The target is a PIN domain-containing protein from Actinomycetes, possibly one domain of a longer chain, and the binder is a nanobody.

Target sequence: MTRIVIDAQICVALIRHDVVLSAEHQLVAPAVLRSDVLNVLFGEVRAGRLSENQGRLELDQFAELKIRLLGDRVSRATAWKIARDLGWADPRPAEYLAVARLQADLLVTDDPHLLTGAKGITPVANRDALNQPPQLKISD

Starting nanobody: EVQLVESGGGVVQPGGSLRLSCVASRITSPIYAMAWYRQTPGNQRDWLATIFNDGNTNYADSVKGRFTVSRDNAKNTVYLQMNSLRPEDTALYYCRDPLSGYWGQGTLVTVSS

No experiment stands behind the structures or binding outcomes here; all are predictions. Residues are numbered sequentially along each chain, without an antibody numbering scheme.

The nanobody starts with CDR1 lying along the target's tail, from Q132 to I138. Its framework residues W47 and D61 meet the target's loop around G120. In CDR3, R96 forms a salt bridge with the target's D105, while the backbone hydrogen-bonds to the target's T2 and H25. Each step makes one or more swaps in the parent sequence, meaning the best design so far.

The first step pairs Y59R in CDR2 with Y102G in CDR3. Y59 only grazes the target's K119 and G120, and Y102 its K137. Is binding predicted to be lost? No, there is a large gain, and both swaps enter the parent sequence. R59 merely brushes the target's G120 and G102 has no steady contact, so their contacts do not explain the gain.

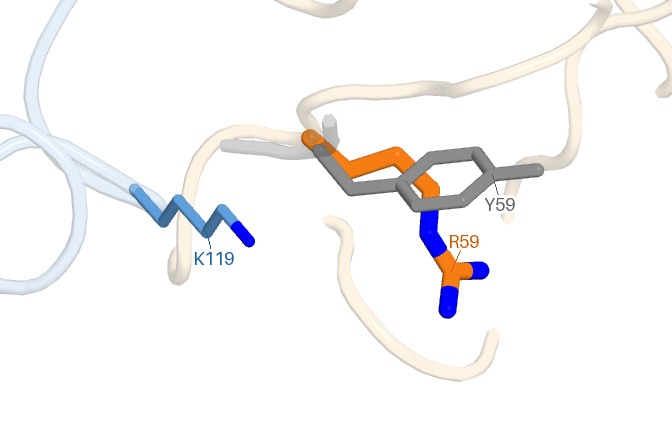
Y59R beside the target's K119, with the old side chain gray, the new one orange and target residues blue, as in all the close-ups. Only one of the repeated predictions is pictured each time, with dashes for its possible hydrogen bonds; the description keeps to bonds found in a majority of the models.

A33 in CDR1 has no steady contact with the target. Is A33L a predicted improvement over the parent sequence? Yes, a large one, and it is kept. L33 only just reaches the target's L106, but the binder's L99 now packs there too, and its Y32 gains the target's D128. The larger hydrophobic side chain may help settle its neighbors against this surface.

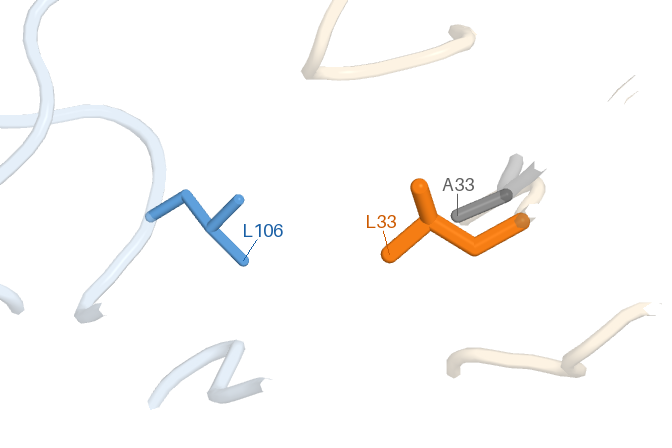
A33L near the target's L106.

Suppose I27Q in CDR1 and the reversal R59Y were present. I27 packs on the target's Q135, and R59 skims its G120. Would the modelled binder be poorer? Yes, plainly poorer. Q27 has no steady contact, Y59 stays peripheral, and the binder's T28 loses the target's I138. Giving up isoleucine's nonpolar packing may loosen CDR1 from the tail.

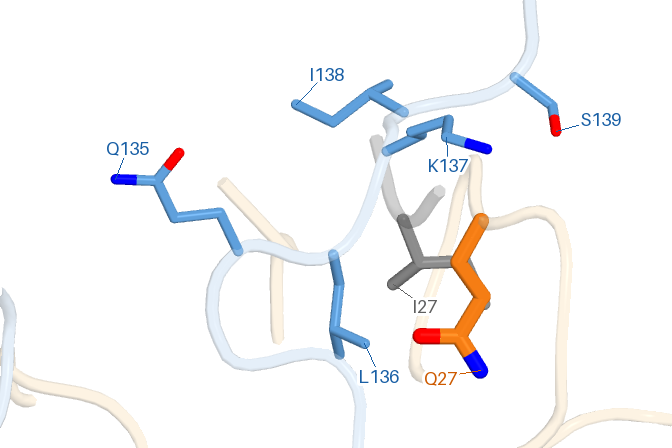
I27Q alongside the target's Q135 to S139.

Next come S29D in CDR1 and N53Y in CDR2. S29 hydrogen-bonds to the target's Q135 and to the backbone of P133 and P134, while N53 makes no steady contact. Is the pair beneficial, detrimental or neutral in the prediction? Strongly detrimental. Y53 finds no partner, and D29 keeps only its packing on the target's P133 and its backbone bond to Q135. Unlike serine, a charged aspartate cannot donate a hydrogen bond to backbone carbonyls, which is a likely cost.

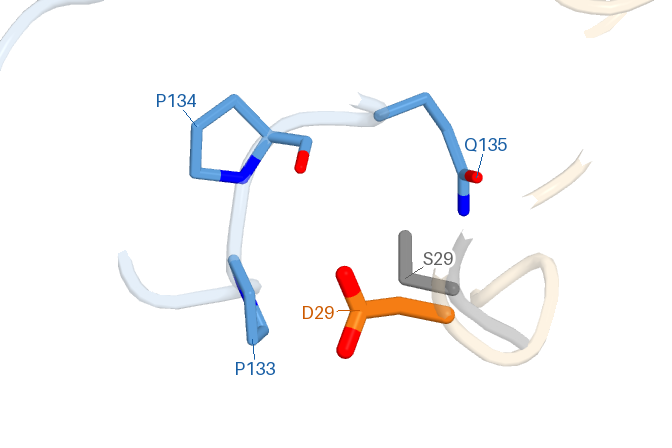
S29D at the target's P133, P134 and Q135.

Assume F52Y in CDR2 and L99Y in CDR3 were introduced. F52 rests on the target's A125, while L99 packs on its L106 and A129 and makes a backbone bond to H25. Is binding predicted to drop? Yes, sharply. Y52 trades its packing for a hydrogen bond to the target's V124 backbone, and Y99 adds contacts that include the target's I4 and L130. The richer contacts do not account for the decline, though the binder's I27 does let go of the target's Q135.

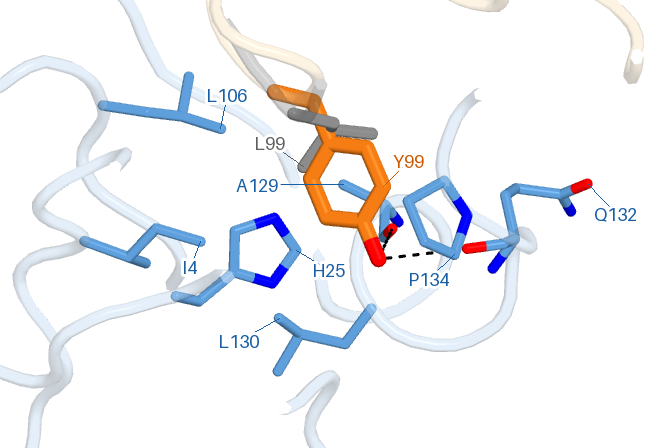
L99Y among the target's I4, H25, L106, A129 and L130.

Another step joins R59H with L99Q. R59 sits at the fringe by the target's G120, and L99 lies against its L106 and A129. Does the model lose binding? Yes, heavily, and the nanobody adopts a different pose. H59 still grazes the target's G120, but Q99 now bonds with its M1, T2 and E24. A polar amide probably suits the nonpolar patch less well than leucine does.

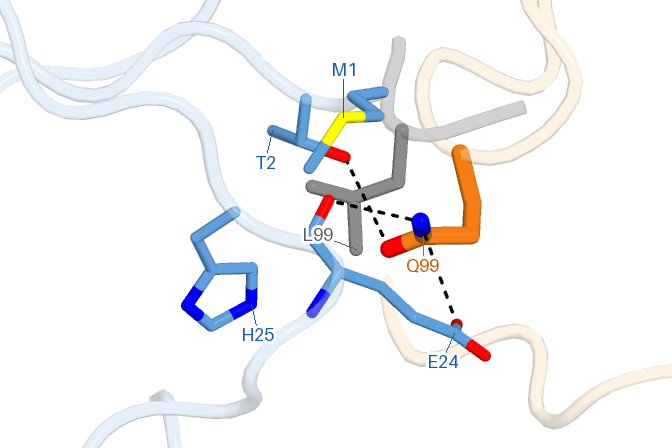
L99Q with the target's M1, T2, E24 and H25, the old binder laid onto the new pose.

G101 in CDR3 hydrogen-bonds through its backbone to the target's T2. Does G101S improve on the parent sequence in the prediction? No, it is on par, and glycine stays. Serine keeps the bond and adds packing on the target's M1. A backbone bond needs no particular side chain, which may explain the tolerance.

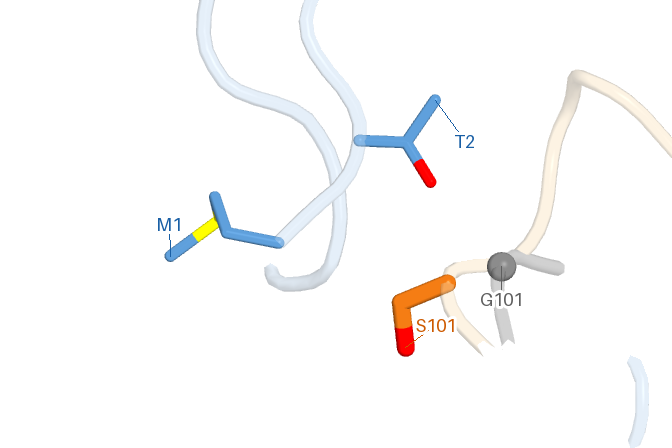
G101S beside the target's M1 and T2.

Suppose the binder carried Y32S in CDR1 and N58T in CDR2. Y32 lies across the target's D128, A129 and Q132, and N58 against its K119. Would it be a poorer binder by prediction? Yes, far poorer. No reliable pose emerges, so new contacts cannot be read. Losing the broad aromatic ring is a plausible cause, but the two swaps are not separated.

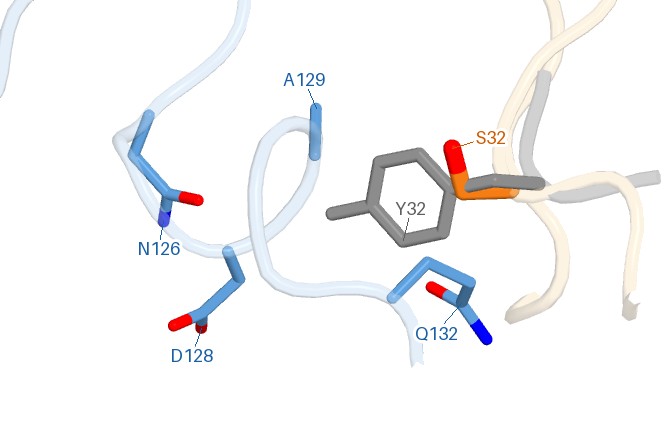
Y32S with the target's N126, D128, A129 and Q132.

Now take L33I and N58Q, where L33 brushes the target's L106 and N58 packs on its K119. Which predicted label fits: beneficial, detrimental or neutral? Neutral, so neither is kept. I33 makes the same light contact, and Q58 instead hydrogen-bonds to the target's V124 backbone. Both swaps preserve their chemical character, which probably makes them easy to accommodate.

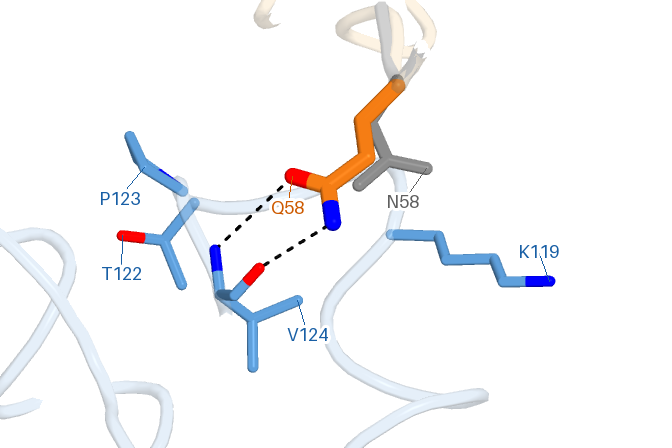
N58Q near the target's K119, T122, P123 and V124.

Assume L99W and S100K were introduced in CDR3. L99 packs on the target's L106 and A129, while S100 lightly touches its T2, E24 and Q135. Is binding expected to fall? Yes, steeply, and the model cannot place the nanobody with confidence. Tryptophan may be too bulky for leucine's place, though the added lysine could also be responsible.

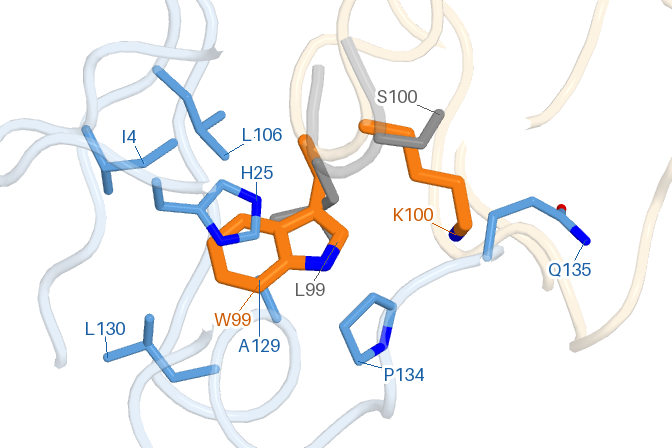
L99W and S100K with target residues including I4, H25, L106, A129 and Q135.

L33 sits just within reach of the target's L106. Is predicted binding lost with L33R? Yes, it declines greatly, leaving no dependable pose. Since leucine and isoleucine are both accepted here, the likely trouble is a long, charged side chain in nonpolar surroundings.

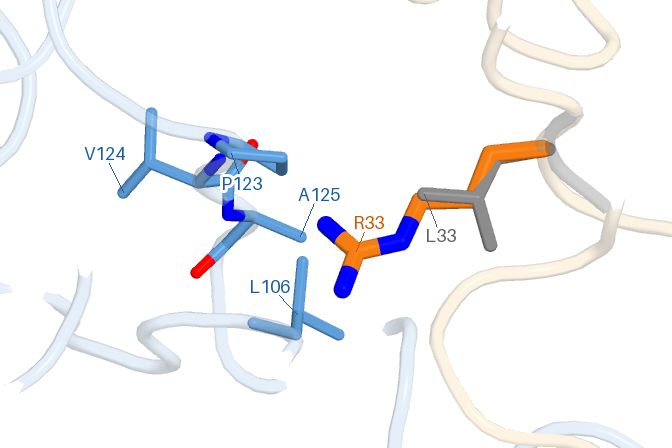
L33R near the target's L106, P123, V124 and A125, the variant laid onto the earlier design's pose.

Y32 covers the target's D128, A129 and Q132. Is Y32V, on its own, a computed improvement? No, it is a long step backward. Valine still meets the target's A129 and Q132 but misses D128. Hydrophobicity alone seems insufficient: the position appears to need the ring's reach, which serine also lacks.

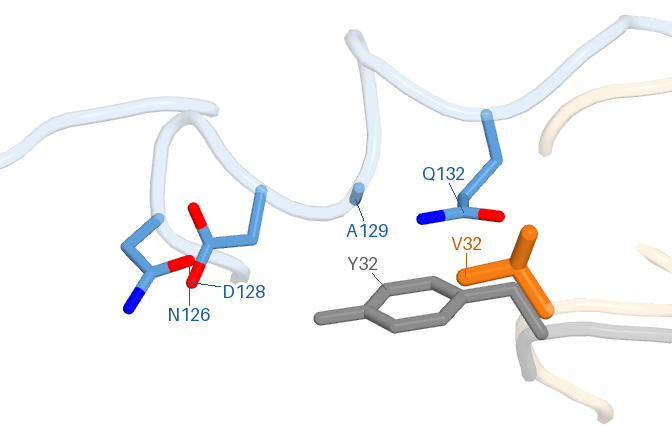
Y32V with the target's N126, D128, A129 and Q132.

Suppose R59Y were the only swap, replacing an arginine that barely meets the target's G120. Would predicted binding be poorer? No, about as good as before, and the parent sequence stands. Tyrosine makes the same faint contact. This suggests that Y102G drove the first step's gain, and that I27Q caused the loss when paired with R59Y.

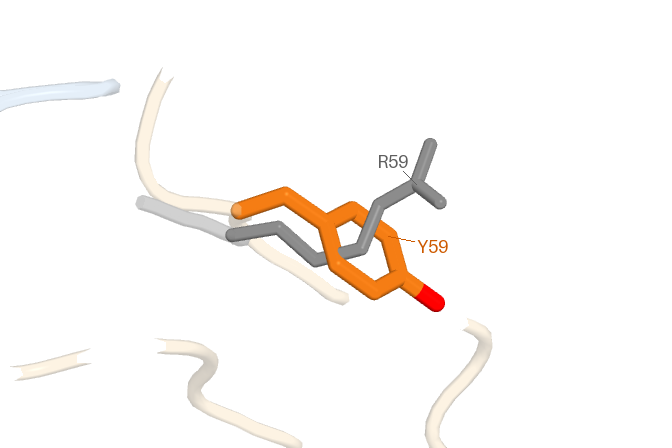
R59Y, with no target residue close enough to be drawn.

T28 in CDR1 packs on the target's L136 and I138 and hydrogen-bonds to Q135 and the L136 backbone. Is T28F predicted to be beneficial, detrimental or neutral? Highly detrimental. The ring packs along the target's L136 to I138, with a backbone bond to L136, but the binder's S29 loses its bonds to the P133 and P134 backbone, and its I27 leaves Q135. Bulk in place of a small hydroxyl side chain probably disturbs the loop's fit.

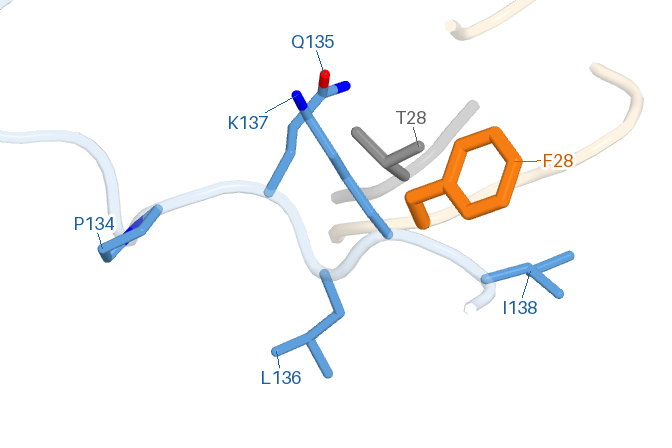
T28F along the target's P134 to I138.

Assume R26I in CDR1 and P98Y in CDR3 were introduced. R26 skims the target's I138 and D140, and P98 makes a backbone bond to its T2. Is binding predicted to drop? Yes, by a wide margin. I26 has no steady contact, while Y98 keeps the bond and reaches the target's P123. The binder's T28 loses its hydrogen bonds to the tail, a plausible cost that could stem from either swap.

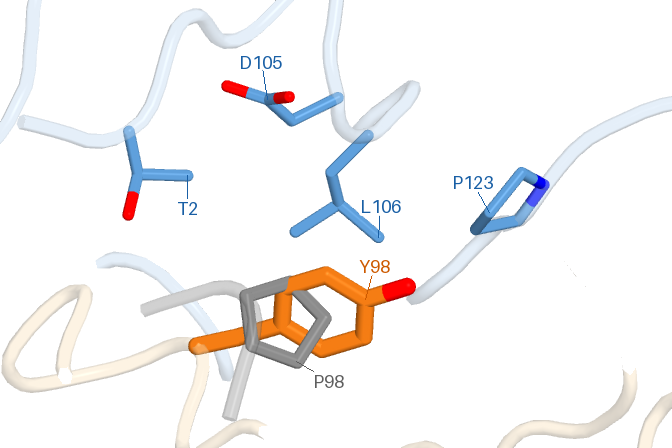
P98Y with the target's T2, D105, L106 and P123.

Consider R59Y together with P98I. R59 grazes the target's G120, and P98 bonds through its backbone to T2. Is binding lost in the model? No, it is plainly gained, and both swaps join the parent sequence. I98 keeps the bond and packs on the target's L106 and P123, which the binder's L33 and T50, respectively, now pack on too. Y59 stays marginal and was neutral alone, so the likely cause is isoleucine filling out a hydrophobic cluster.

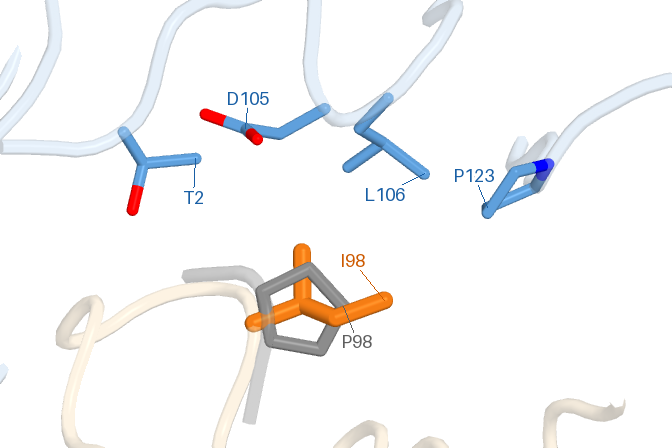
P98I with the target's T2, D105, L106 and P123.

I27 packs on the target's Q135, and I98 on its L106 and P123. Does combining I27R with I98V give a predicted improvement? No, it is a clear step backward. R27 still meets the target's Q135, but the binder's T28 and S29 lose their backbone bonds to it, and the shorter V98 no longer reaches P123. Either swap, or both, may be responsible.

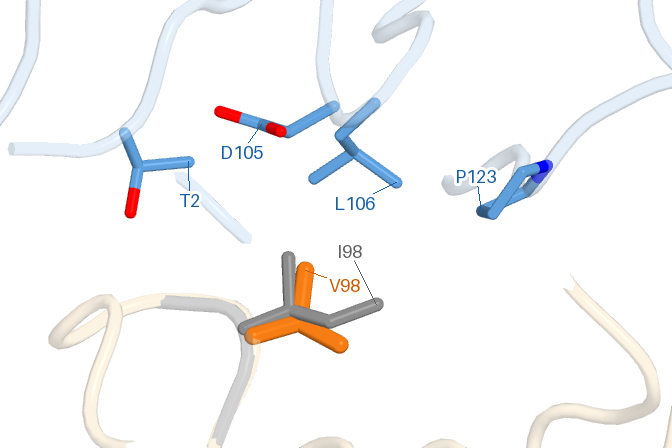
I98V with the target's T2, D105, L106 and P123.

The best design overall carries A33L, P98I and Y102G, with position 59 back to tyrosine. It is predicted to bind far better than the start, and its modelled interface is a confident one.

Final nanobody: EVQLVESGGGVVQPGGSLRLSCVASRITSPIYLMAWYRQTPGNQRDWLATIFNDGNTNYADSVKGRFTVSRDNAKNTVYLQMNSLRPEDTALYYCRDILSGGWGQGTLVTVSS

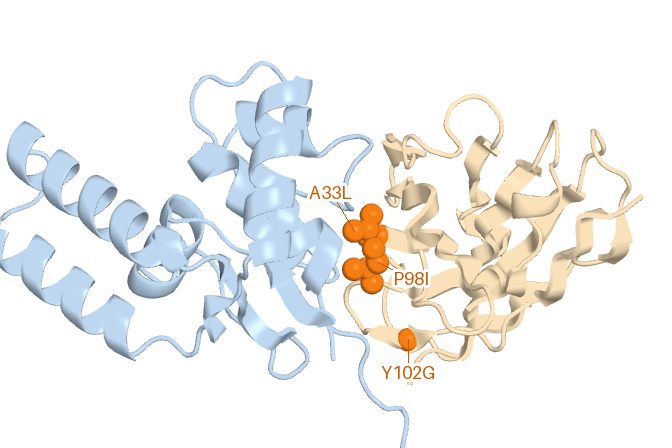
The final complex, with the target pale blue, the binder pale orange and the side chains that differ from the start as orange spheres.

The predictions favor a binder that covers the target's L106, P123 and A129 with medium-sized aliphatic side chains: leucine or isoleucine at 33, isoleucine at 98 and leucine at 99. They also favor holding the target's tail with I27 and the small hydroxyl residues T28 and S29, and spanning its D128 to Q132 with the ring of Y32. The binder's W47, D61 and R96 supply further contacts, though no step tests them. Glycine appears preferable to tyrosine at 102, while 59 and 101 allow some variation.

The predictions argue against arginine at 33, a smaller side chain at 32 and a bulky ring at 28. Less certainly, because those swaps came in pairs, they discourage polar residues at 27, aspartate at 29, and polar or aromatic replacements at 99. Added contacts are a poor bargain when they come with a loosening of CDR1's hydrogen bonds to the tail.